# Substitutions in a nanobody against NirD

A loop aspartate, flanked by an acidic stretch and a set of hydrophobic side chains, marks the site this nanobody addresses on NirD, the nitrite reductase small subunit from Streptomycetaceae. All structures and binding effects here are computed predictions, not laboratory measurements.

Target sequence: MHRTERARTVELGTPDGHWIAVCDALELEPDSGTAVLLPGGDQAAVFRTAAGELLAVGNRDPFADAWAIADGITGSVDGTPTVSSPLHKRLFDLRTGACLDDPSRTLPTWPVRLHPAA

Starting nanobody: EVQLVESGGGLVQPGGSLRLSCAASGFTISSSRMSWVRQAPGKGLEWIGRIREDGRPKYNPSLKSLVTISRDNSKNTLYLQMNSLRAEDTATYYCARRGSSKSSSGDGLDIWGQGTTVTVSS

Structure prediction before any mutation:
């Protein structure tokens, strides 16, 4: 099916209350993250869960010092959506960014929305 | 034996282009998600992009305008085309396969090539 409708945009919320456009909603895939650029050269990984929840965490894997979280394996632990880096098996909670095995290691997170709203 | 062998690295001038190859043996390249990853001297690993079994690529957004991932299924070979090369693109470039088994290797990149070195210098 080829869309002719106006595409929705994924936006991330900044700490100062602004929203920034980071990608087309059509770039989001159900079994993969999407790496996006942030101001200042940082990157986020944006995920859409099977339930339709939009979540964003930092793209840098703190254990491997690699920009790889978006290519990670998504899953669920006790109802919590998770991702692991492709470079190891450690799991990060997609809502909080915390590593499940080492809560002192945390990915940054951002609020995510579609614009216009679904 | 499952093996990945990168080639095509070398010295290139800034602004130049280079195509890297990754020859796969022991498995069919289109049956797995394949990735390119690089590591600059003294730096961490940087994911470049991947191509899915169905041929759909995705890229690191910092590199998206400069790189193209493709494959030739008849040659069982993955490619990385790089354009407008800069000094910061100097790195060892690896291809890697995502594991397909849920027993252990389905969680990440399980087979890596030896890497090929690209040096961007005038």
């Amino acid at each position: 099916m080829h869309r002719t409708e106006r595409a929705r945009t994924v936006e991330l919320g900044t700490p100062d209350g602004h929203w920034i456009a980071v990608c087309d909603a059509l770039e989001l895939e159900p079994d993969s993250g999407t790496a996006v650029l942030l101001p200042g050269g940082d990157q986020a990984a944006v995920f859409r869960t099977a339930a339709g929840e939009l979540l964003a965490v930092g793209n840098r894997d703190p254990f491997a010092d690699a920009w790889a979280i978006a290519d990670g394996i998504t899953g669920s632990v006790d109802g919590t959506p998770t991702v692991s880096s492709p470079l190891h098996k450690r799991l990060f909670d997609l809502r909080t960014g915390a590593c499940l095995d080492d809560p002192s290691r945390t990915l940054p997170t951002w609020p995510v929305r579609l614009h216009p709203a679904a | 034996e499952v093996q990945l062998v990168e080639s095509g690295g070398g010295l290139v001038q800034p602004g130049g282009s280079l195509r890297l190859s990754c020859a796969a043996s022991g498995f069919t390249i289109s049956s797995s998600r394949m990735s390119w990853v690089r590591q600059a001297p003294g730096k961490g690993l940087e994911w470049i992009g991947r191509i899915r079994e169905d041929g759909r690529p995705k890229y690191n957004p910092s590199l998206k305008s400069l790189v193209t991932i493709s494959r030739d299924n008849s040659k069982n070979t993955l490619y990385l085309q790089m354009n407008s090369l800069r000094a910061e693109d100097t790195a060892t470039y690896y291809c890697a396969r995502r594991g397909s088994s849920k027993s252990s290797s389905g969680d990440g990149l399980d087979i890596w090539g030896q890497g090929t070195t690209v040096t961007v210098s005038s």

Numbering is sequential along each chain and follows no antibody scheme. The aspartate is target Asp71, initially met by binder Arg33, Ser35, Trp47 and Arg50. The acidic stretch, target Glu27, Glu29 and Asp31, faces CDR2, while target Ile73, Pro86 and Leu87 meet CDR3 and the framework. Each mutant is made from the baseline, the best design so far, and substitutions always refer to the binder.

## R52A and R98V

The R52A/R98V mutant versus the baseline: the mutant is predicted to bind far more weakly. In the baseline, CDR2 Arg52 forms salt bridges with target Glu29 and Asp31, and CDR3 Arg98 rests against target Ile73. The mutant cannot be placed reliably. Lost charge and reach are plausible causes, but the substitutions cannot be judged separately.

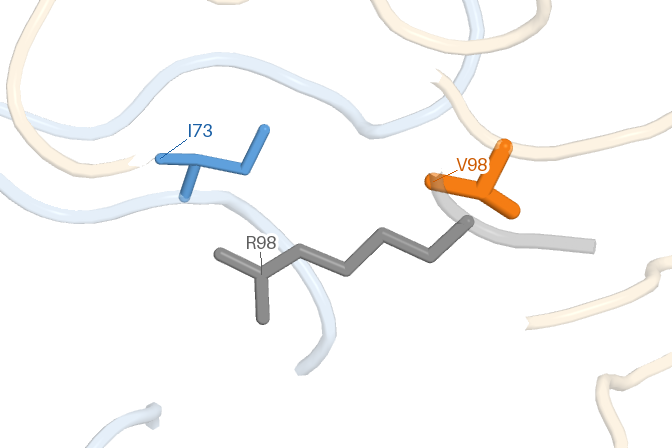
R98V beside target Ile73, with the old side chain gray, the new one orange and target residues blue. Throughout, dashed lines are the polar contacts of just the one model drawn; the description keeps to bonds found in a majority of the models.

## R98L, S101G and D107G

With R98L, S101G and D107G in CDR3, the binder is predicted to bind more strongly than the baseline. Leu98 keeps the contact with target Ile73 and adds Pro86, a nonpolar surface that probably suits leucine better than arginine. Binder position 107 trades a salt bridge with target Lys89 for a backbone hydrogen bond to target Ser84, and position 101 has no lasting contact either way. All three are carried forward.

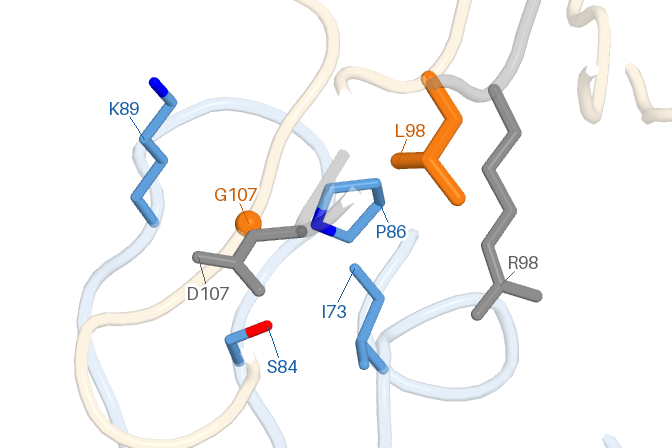
D107G and R98L with target Ile73, Ser84, Pro86 and Lys89.

## R33Q and L109M

Put simply, R33Q with L109M is expected to make the binder stick far less tightly. In this baseline, CDR1 Arg33 only grazes target Asp31, Asp71 and Gly72, while CDR3 Leu109 lies against target Pro86 and hydrogen-bonds to it, backbone to backbone. No dependable arrangement emerges for the mutant, so the cause is unclear.

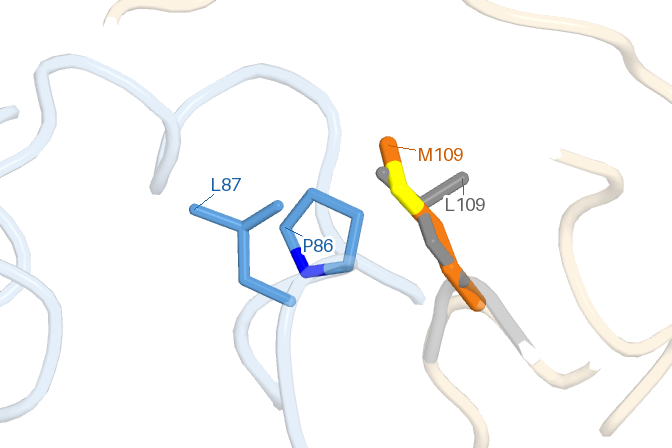
L109M with target Pro86 and Leu87.

## R33L and R50Y

Set against the baseline, the R33L/R50Y mutant shows far inferior predicted binding. Binder Arg50, in CDR2, forms a salt bridge with target Asp71 in the baseline, with binder Arg33 nearby. The mutant's position is uncertain, but removing positive charges beside a carboxylate is a likely cost.

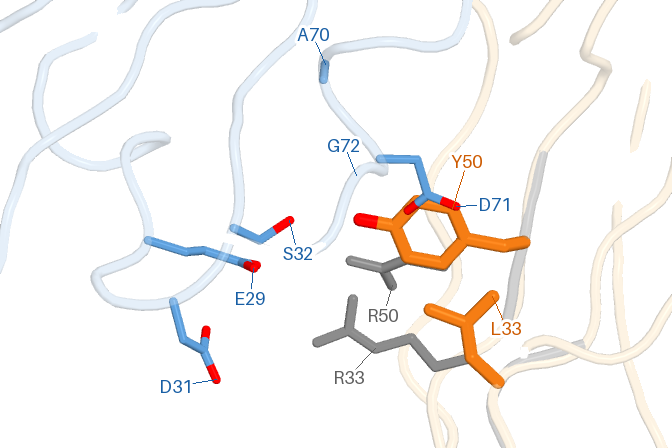
R50Y and R33L, laid onto the baseline's pose, with target Glu29, Asp31, Ser32 and Asp71.

## K58H and L98V

Introduce K58H and L98V and the result is a steep decline in predicted binding. CDR2 Lys58 pairs with target Glu29 and hydrogen-bonds to the backbone of target Gly33, while binder Leu98 covers target Ile73 and Pro86. Both replacements are shorter and may fail to reach, though there is no trustworthy model of the complex to check.

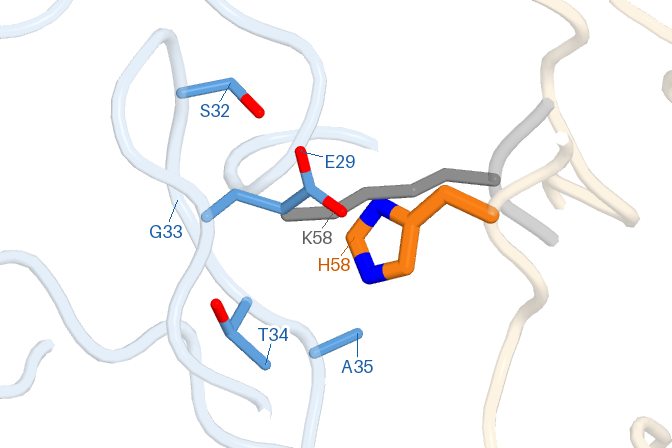
K58H with target Glu29, Gly33 and Thr34.

## R52G and S103G

R52G with S103G versus the baseline: modelled binding is weaker. Glycine cannot reproduce binder Arg52's salt bridges with target Glu29 and Asp31, whereas CDR3 Ser103 has no stable contact to lose. The mutant's placement is unresolved, and either lost charge or looser loops could be responsible.

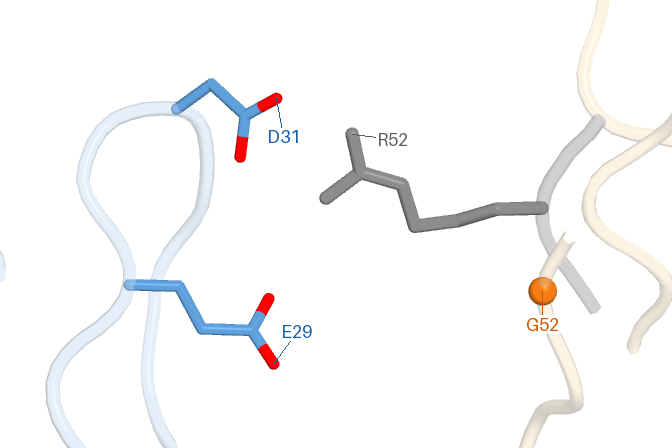
R52G with target Glu29 and Asp31.

## K58N and G107E

With K58N and G107E, the binder is predicted to bind more weakly than the baseline. Asparagine lacks the charge that binder Lys58 offers target Glu29. Glutamate may restrict the backbone through which binder Gly107 reaches target Ser84. Both explanations are tentative, since the mutant settles into no clear position.

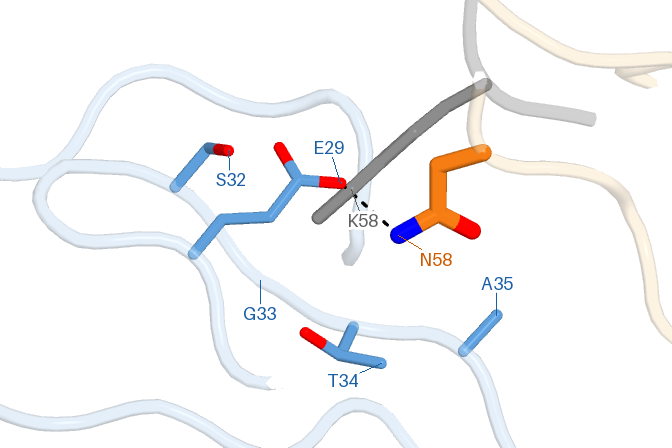
K58N with target Glu29, Gly33 and Thr34.

## G99P and L109Y

In short, G99P with L109Y is predicted to make the binder stick far more tightly. Tyr109 retains leucine's backbone hydrogen bond and packing with target Pro86, extends to target Leu87 and hydrogen-bonds to target Asp71. Tyrosine seems to suit this boundary, offering a ring to the nonpolar residues and a hydroxyl to the carboxylate.

Binder position 99, previously without a lasting contact, now brushes target Ile73, and proline may also stiffen CDR3. Their contributions are not separated, and both substitutions join the baseline.

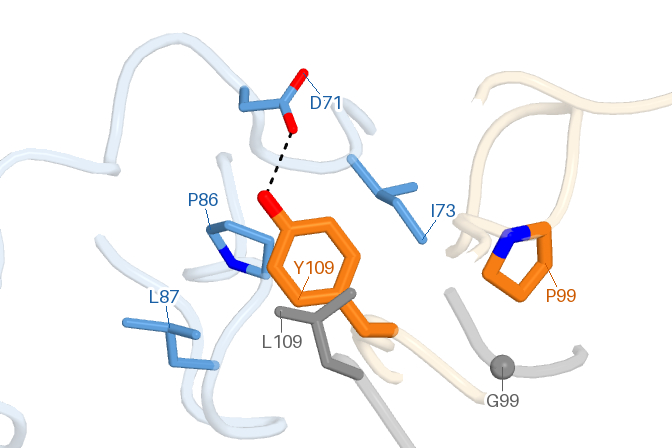
L109Y and G99P with target Asp71, Ile73, Pro86 and Leu87.

## R52Q and G106R

Set against the baseline, the R52Q/G106R mutant is about equal in predicted binding. Binder position 52 loses its salt bridge with target Glu29, as does binder Arg50, which gains a hydrogen bond to the backbone of target Ala70. In CDR3, where Gly106 only skims the surface, Arg106 engages the target through the Lys89 backbone, Leu91 and a salt bridge with Asp101. Gains and losses may cancel, and neither substitution is kept.

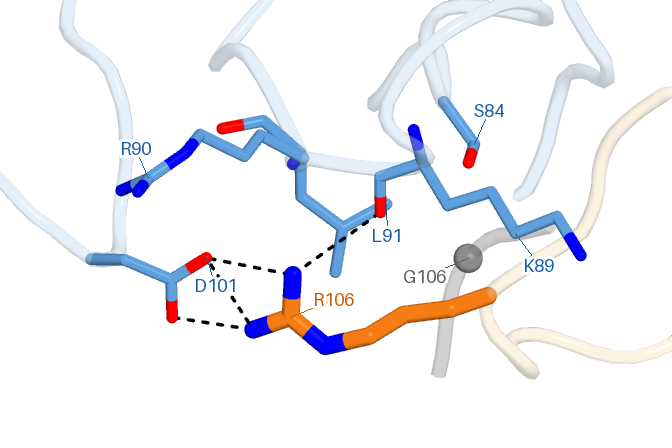
G106R with target Ser84, Lys89, Leu91 and Asp101.

## R52V, G108L and Y109K

Introduce R52V, G108L and Y109K and computed binding falls sharply. None of the new residues holds a contact, so position 52 loses target Glu29 and position 109 loses target Asp71, Pro86 and Leu87. The binder shifts, its Ser35 leaving target Asp71 and its Leu98 leaving target Ile73. New links to target Gly72, Thr74 and Lys89 apparently do not compensate.

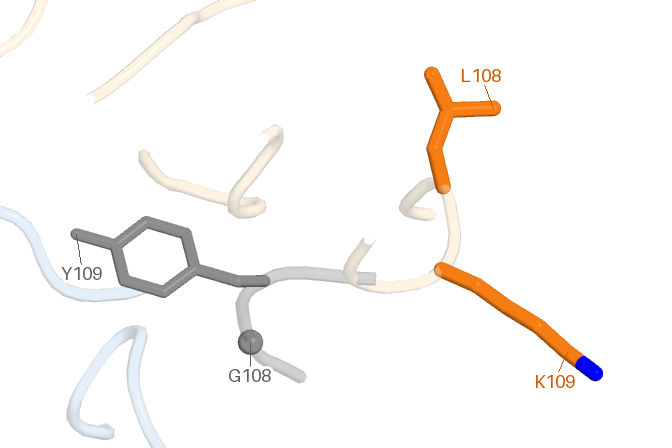
Y109K and G108L, with the old binder laid onto the new pose and no target residue close enough to draw.

## G108T and Y109I

The G108T/Y109I mutant versus the baseline: predicted binding is much weaker. Ile109 preserves the contacts with target Pro86 but not those with Asp71 or Leu87, and binder Ser35 also lets go of Asp71. Thr108 presses against target Leu87, His88 and Lys89, whereas glycine only brushes the target. This suggests that extra packing here cannot replace the bonds to Asp71.

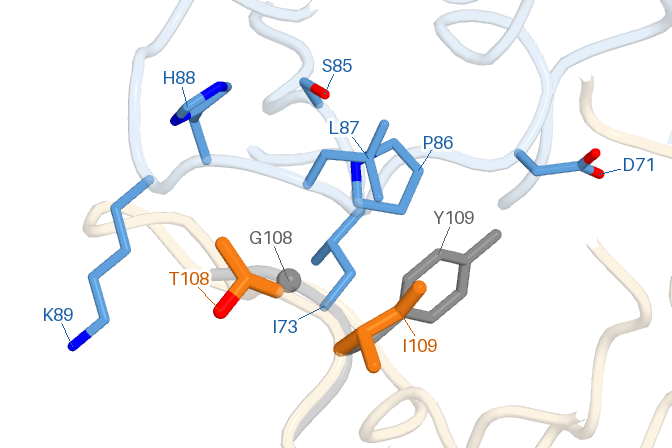
G108T and Y109I with target Asp71, Pro86, Leu87, His88 and Lys89.

## K58Y, K102H and S103V

With K58Y, K102H and S103V, the binder is expected to bind more weakly than the baseline. Tyr58 stays against target Glu29 but lacks lysine's hydrogen bonds to target Thr34 and the Glu27 backbone. In CDR3, His102 gives up a salt bridge with target Asp31, and Val103 exchanges a backbone hydrogen bond with target Thr74 for contact with Ile73. Binder Ser62 also releases target Gln43, so accumulated polar losses may explain the result.

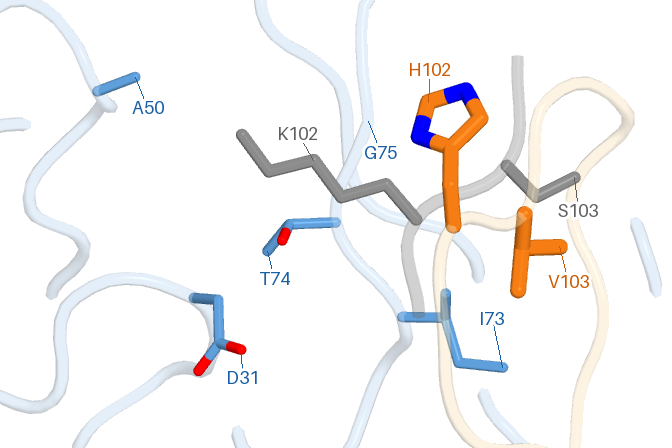
S103V and K102H with target Asp31, Ile73 and Thr74.

## R50Q and G101V

Put simply, R50Q with G101V is predicted to make the binder stick much less tightly. Gln50 hydrogen-bonds to target Asp71 but loses arginine's salt bridge with target Glu29 and hydrogen bond to Ser32. Binder position 101 makes only glancing contact before and after. The contacts point to the missing arginine, although valine could also strain CDR3.

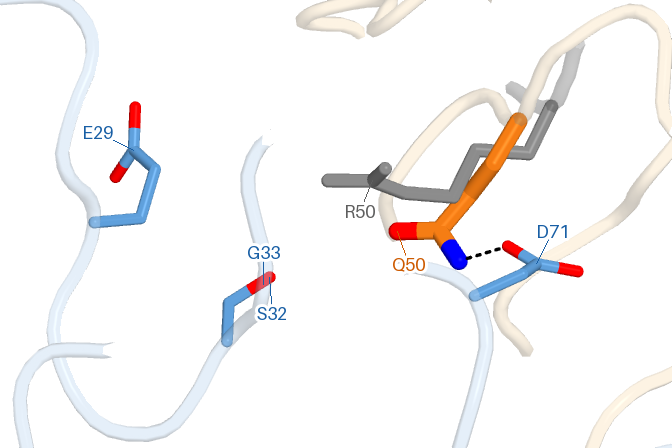
R50Q with target Glu29, Ser32, Gly33 and Asp71.

## K102Q and S103Y

Compared with the baseline, the K102Q/S103Y mutant is practically indistinguishable in modelled binding. Gln102 drops the salt bridge with target Asp31, and Tyr103 drops the backbone hydrogen bond with target Thr74. Those bonds therefore appear dispensable, which hints that position 58 matters in the earlier K58Y mutant. The baseline stays unchanged.

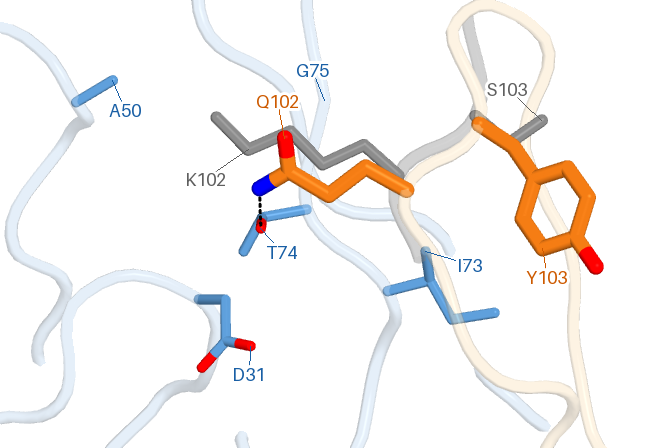
K102Q and S103Y with target Asp31, Ile73 and Thr74.

## P57T and K102I

Introduce P57T and K102I and the result is an improvement in predicted binding. Ile102 nestles against target Asp31 and Gly75, replacing lysine's salt bridge with packing. Such a trade can pay because burying a charge carries a desolvation cost. CDR2 position 57 has no persistent contact with either side chain, so any effect there is presumably indirect. Both substitutions enter the baseline.

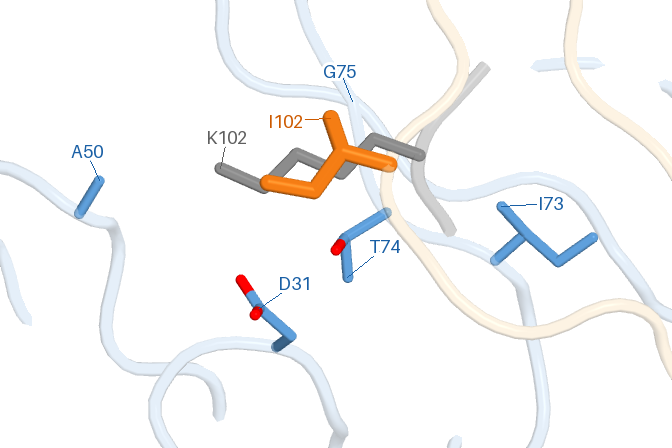
K102I with target Asp31, Thr74 and Gly75.

## L98W and Y109H

L98W with Y109H versus the baseline: computed binding is far weaker. Tryptophan may be too bulky where binder Leu98 meets target Ile73, and histidine may not span target Asp71, Pro86 and Leu87 as tyrosine does. Without a reliable placement, neither idea can be confirmed.

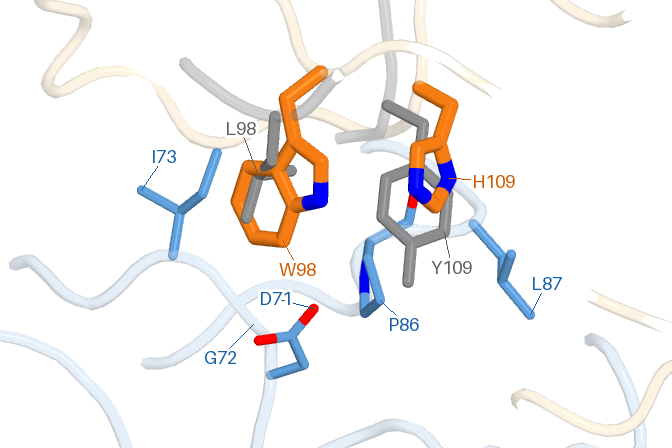
Y109H and L98W with target Asp71, Ile73, Pro86 and Leu87.

## R50H, G108Y and Y109F

With R50H, G108Y and Y109F, the binder is predicted to bind far more weakly than the baseline. Phe109 keeps target Pro86 and Leu87 but has no hydroxyl for Asp71. His50 hydrogen-bonds to that aspartate while losing target Glu29 and Ser32, and binder Arg33 loses its bonds to target Ser32 and Gly72. Tyr108 adds packing from target Pro86 through Lys89, seemingly too little to offset these polar losses.

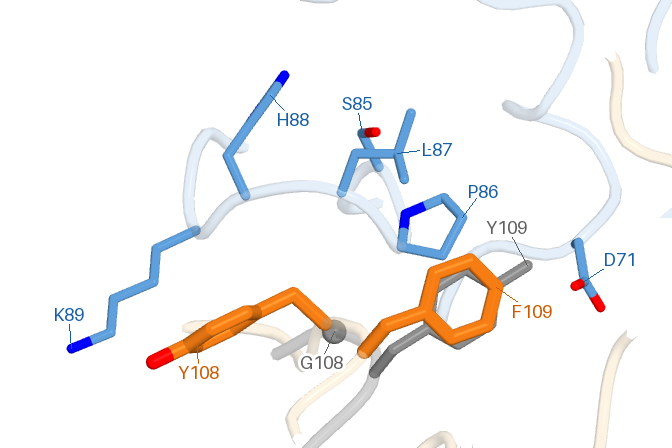
Y109F and G108Y with target Asp71, Pro86, Leu87, His88 and Lys89.

## The resulting design

The best design carries P57T, R98L, G99P, S101G, K102I, D107G and L109Y. It is predicted to bind far better than the starting nanobody, and its interface is modelled with confidence.

Final sequence: EVQLVESGGGLVQPGGSLRLSCAASGFTISSSRMSWVRQAPGKGLEWIGRIREDGRTKYNPSLKSLVTISRDNSKNTLYLQMNSLRAEDTATYYCARLPSGISSSGGGYDIWGQGTTVTVSS

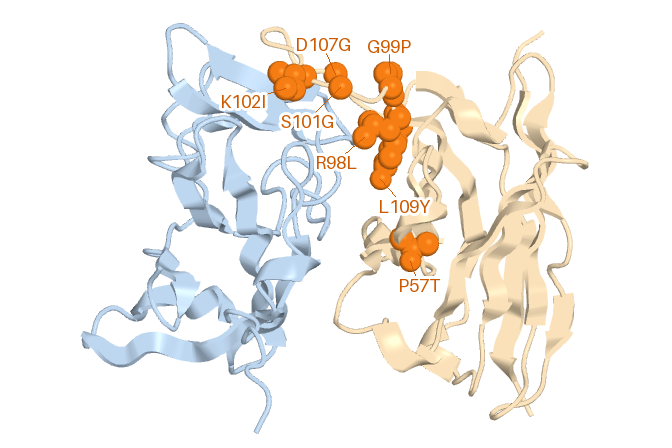
The final complex, with the target pale blue, the binder pale orange and side chains that differ from the start as orange spheres.

## What NirD wants from a binder

The predictions favor surrounding target Asp71 with hydrogen-bond donors, here binder Arg33, Ser35, Trp47 and Tyr109. Tyrosine is the only residue tried at 109 that joins this aspartate to target Pro86 and Leu87. Toward target Glu29, they favor long, basic CDR2 side chains, especially Arg50 and Lys58, supported by Arg52 and the untested Arg56.

In CDR3, the favored combination has medium-sized aliphatic side chains at 98 and 102, against target Ile73 and Gly75 respectively, with proline at 99 and glycine at 107. The framework also contributes contacts, though these are never varied: binder Leu45 and Trp112 meet target Leu87, and binder Asn60, Pro61 and Ser62 meet target Gln43.

The predictions disfavor removing positive charge from binder positions 33, 50 and 58, or from 52 without new contacts elsewhere. They also disfavor valine or tryptophan at 98, and giving up Tyr109 while adding bulk at 108. Every mutant combines substitutions, so these preferences for individual positions remain inferences.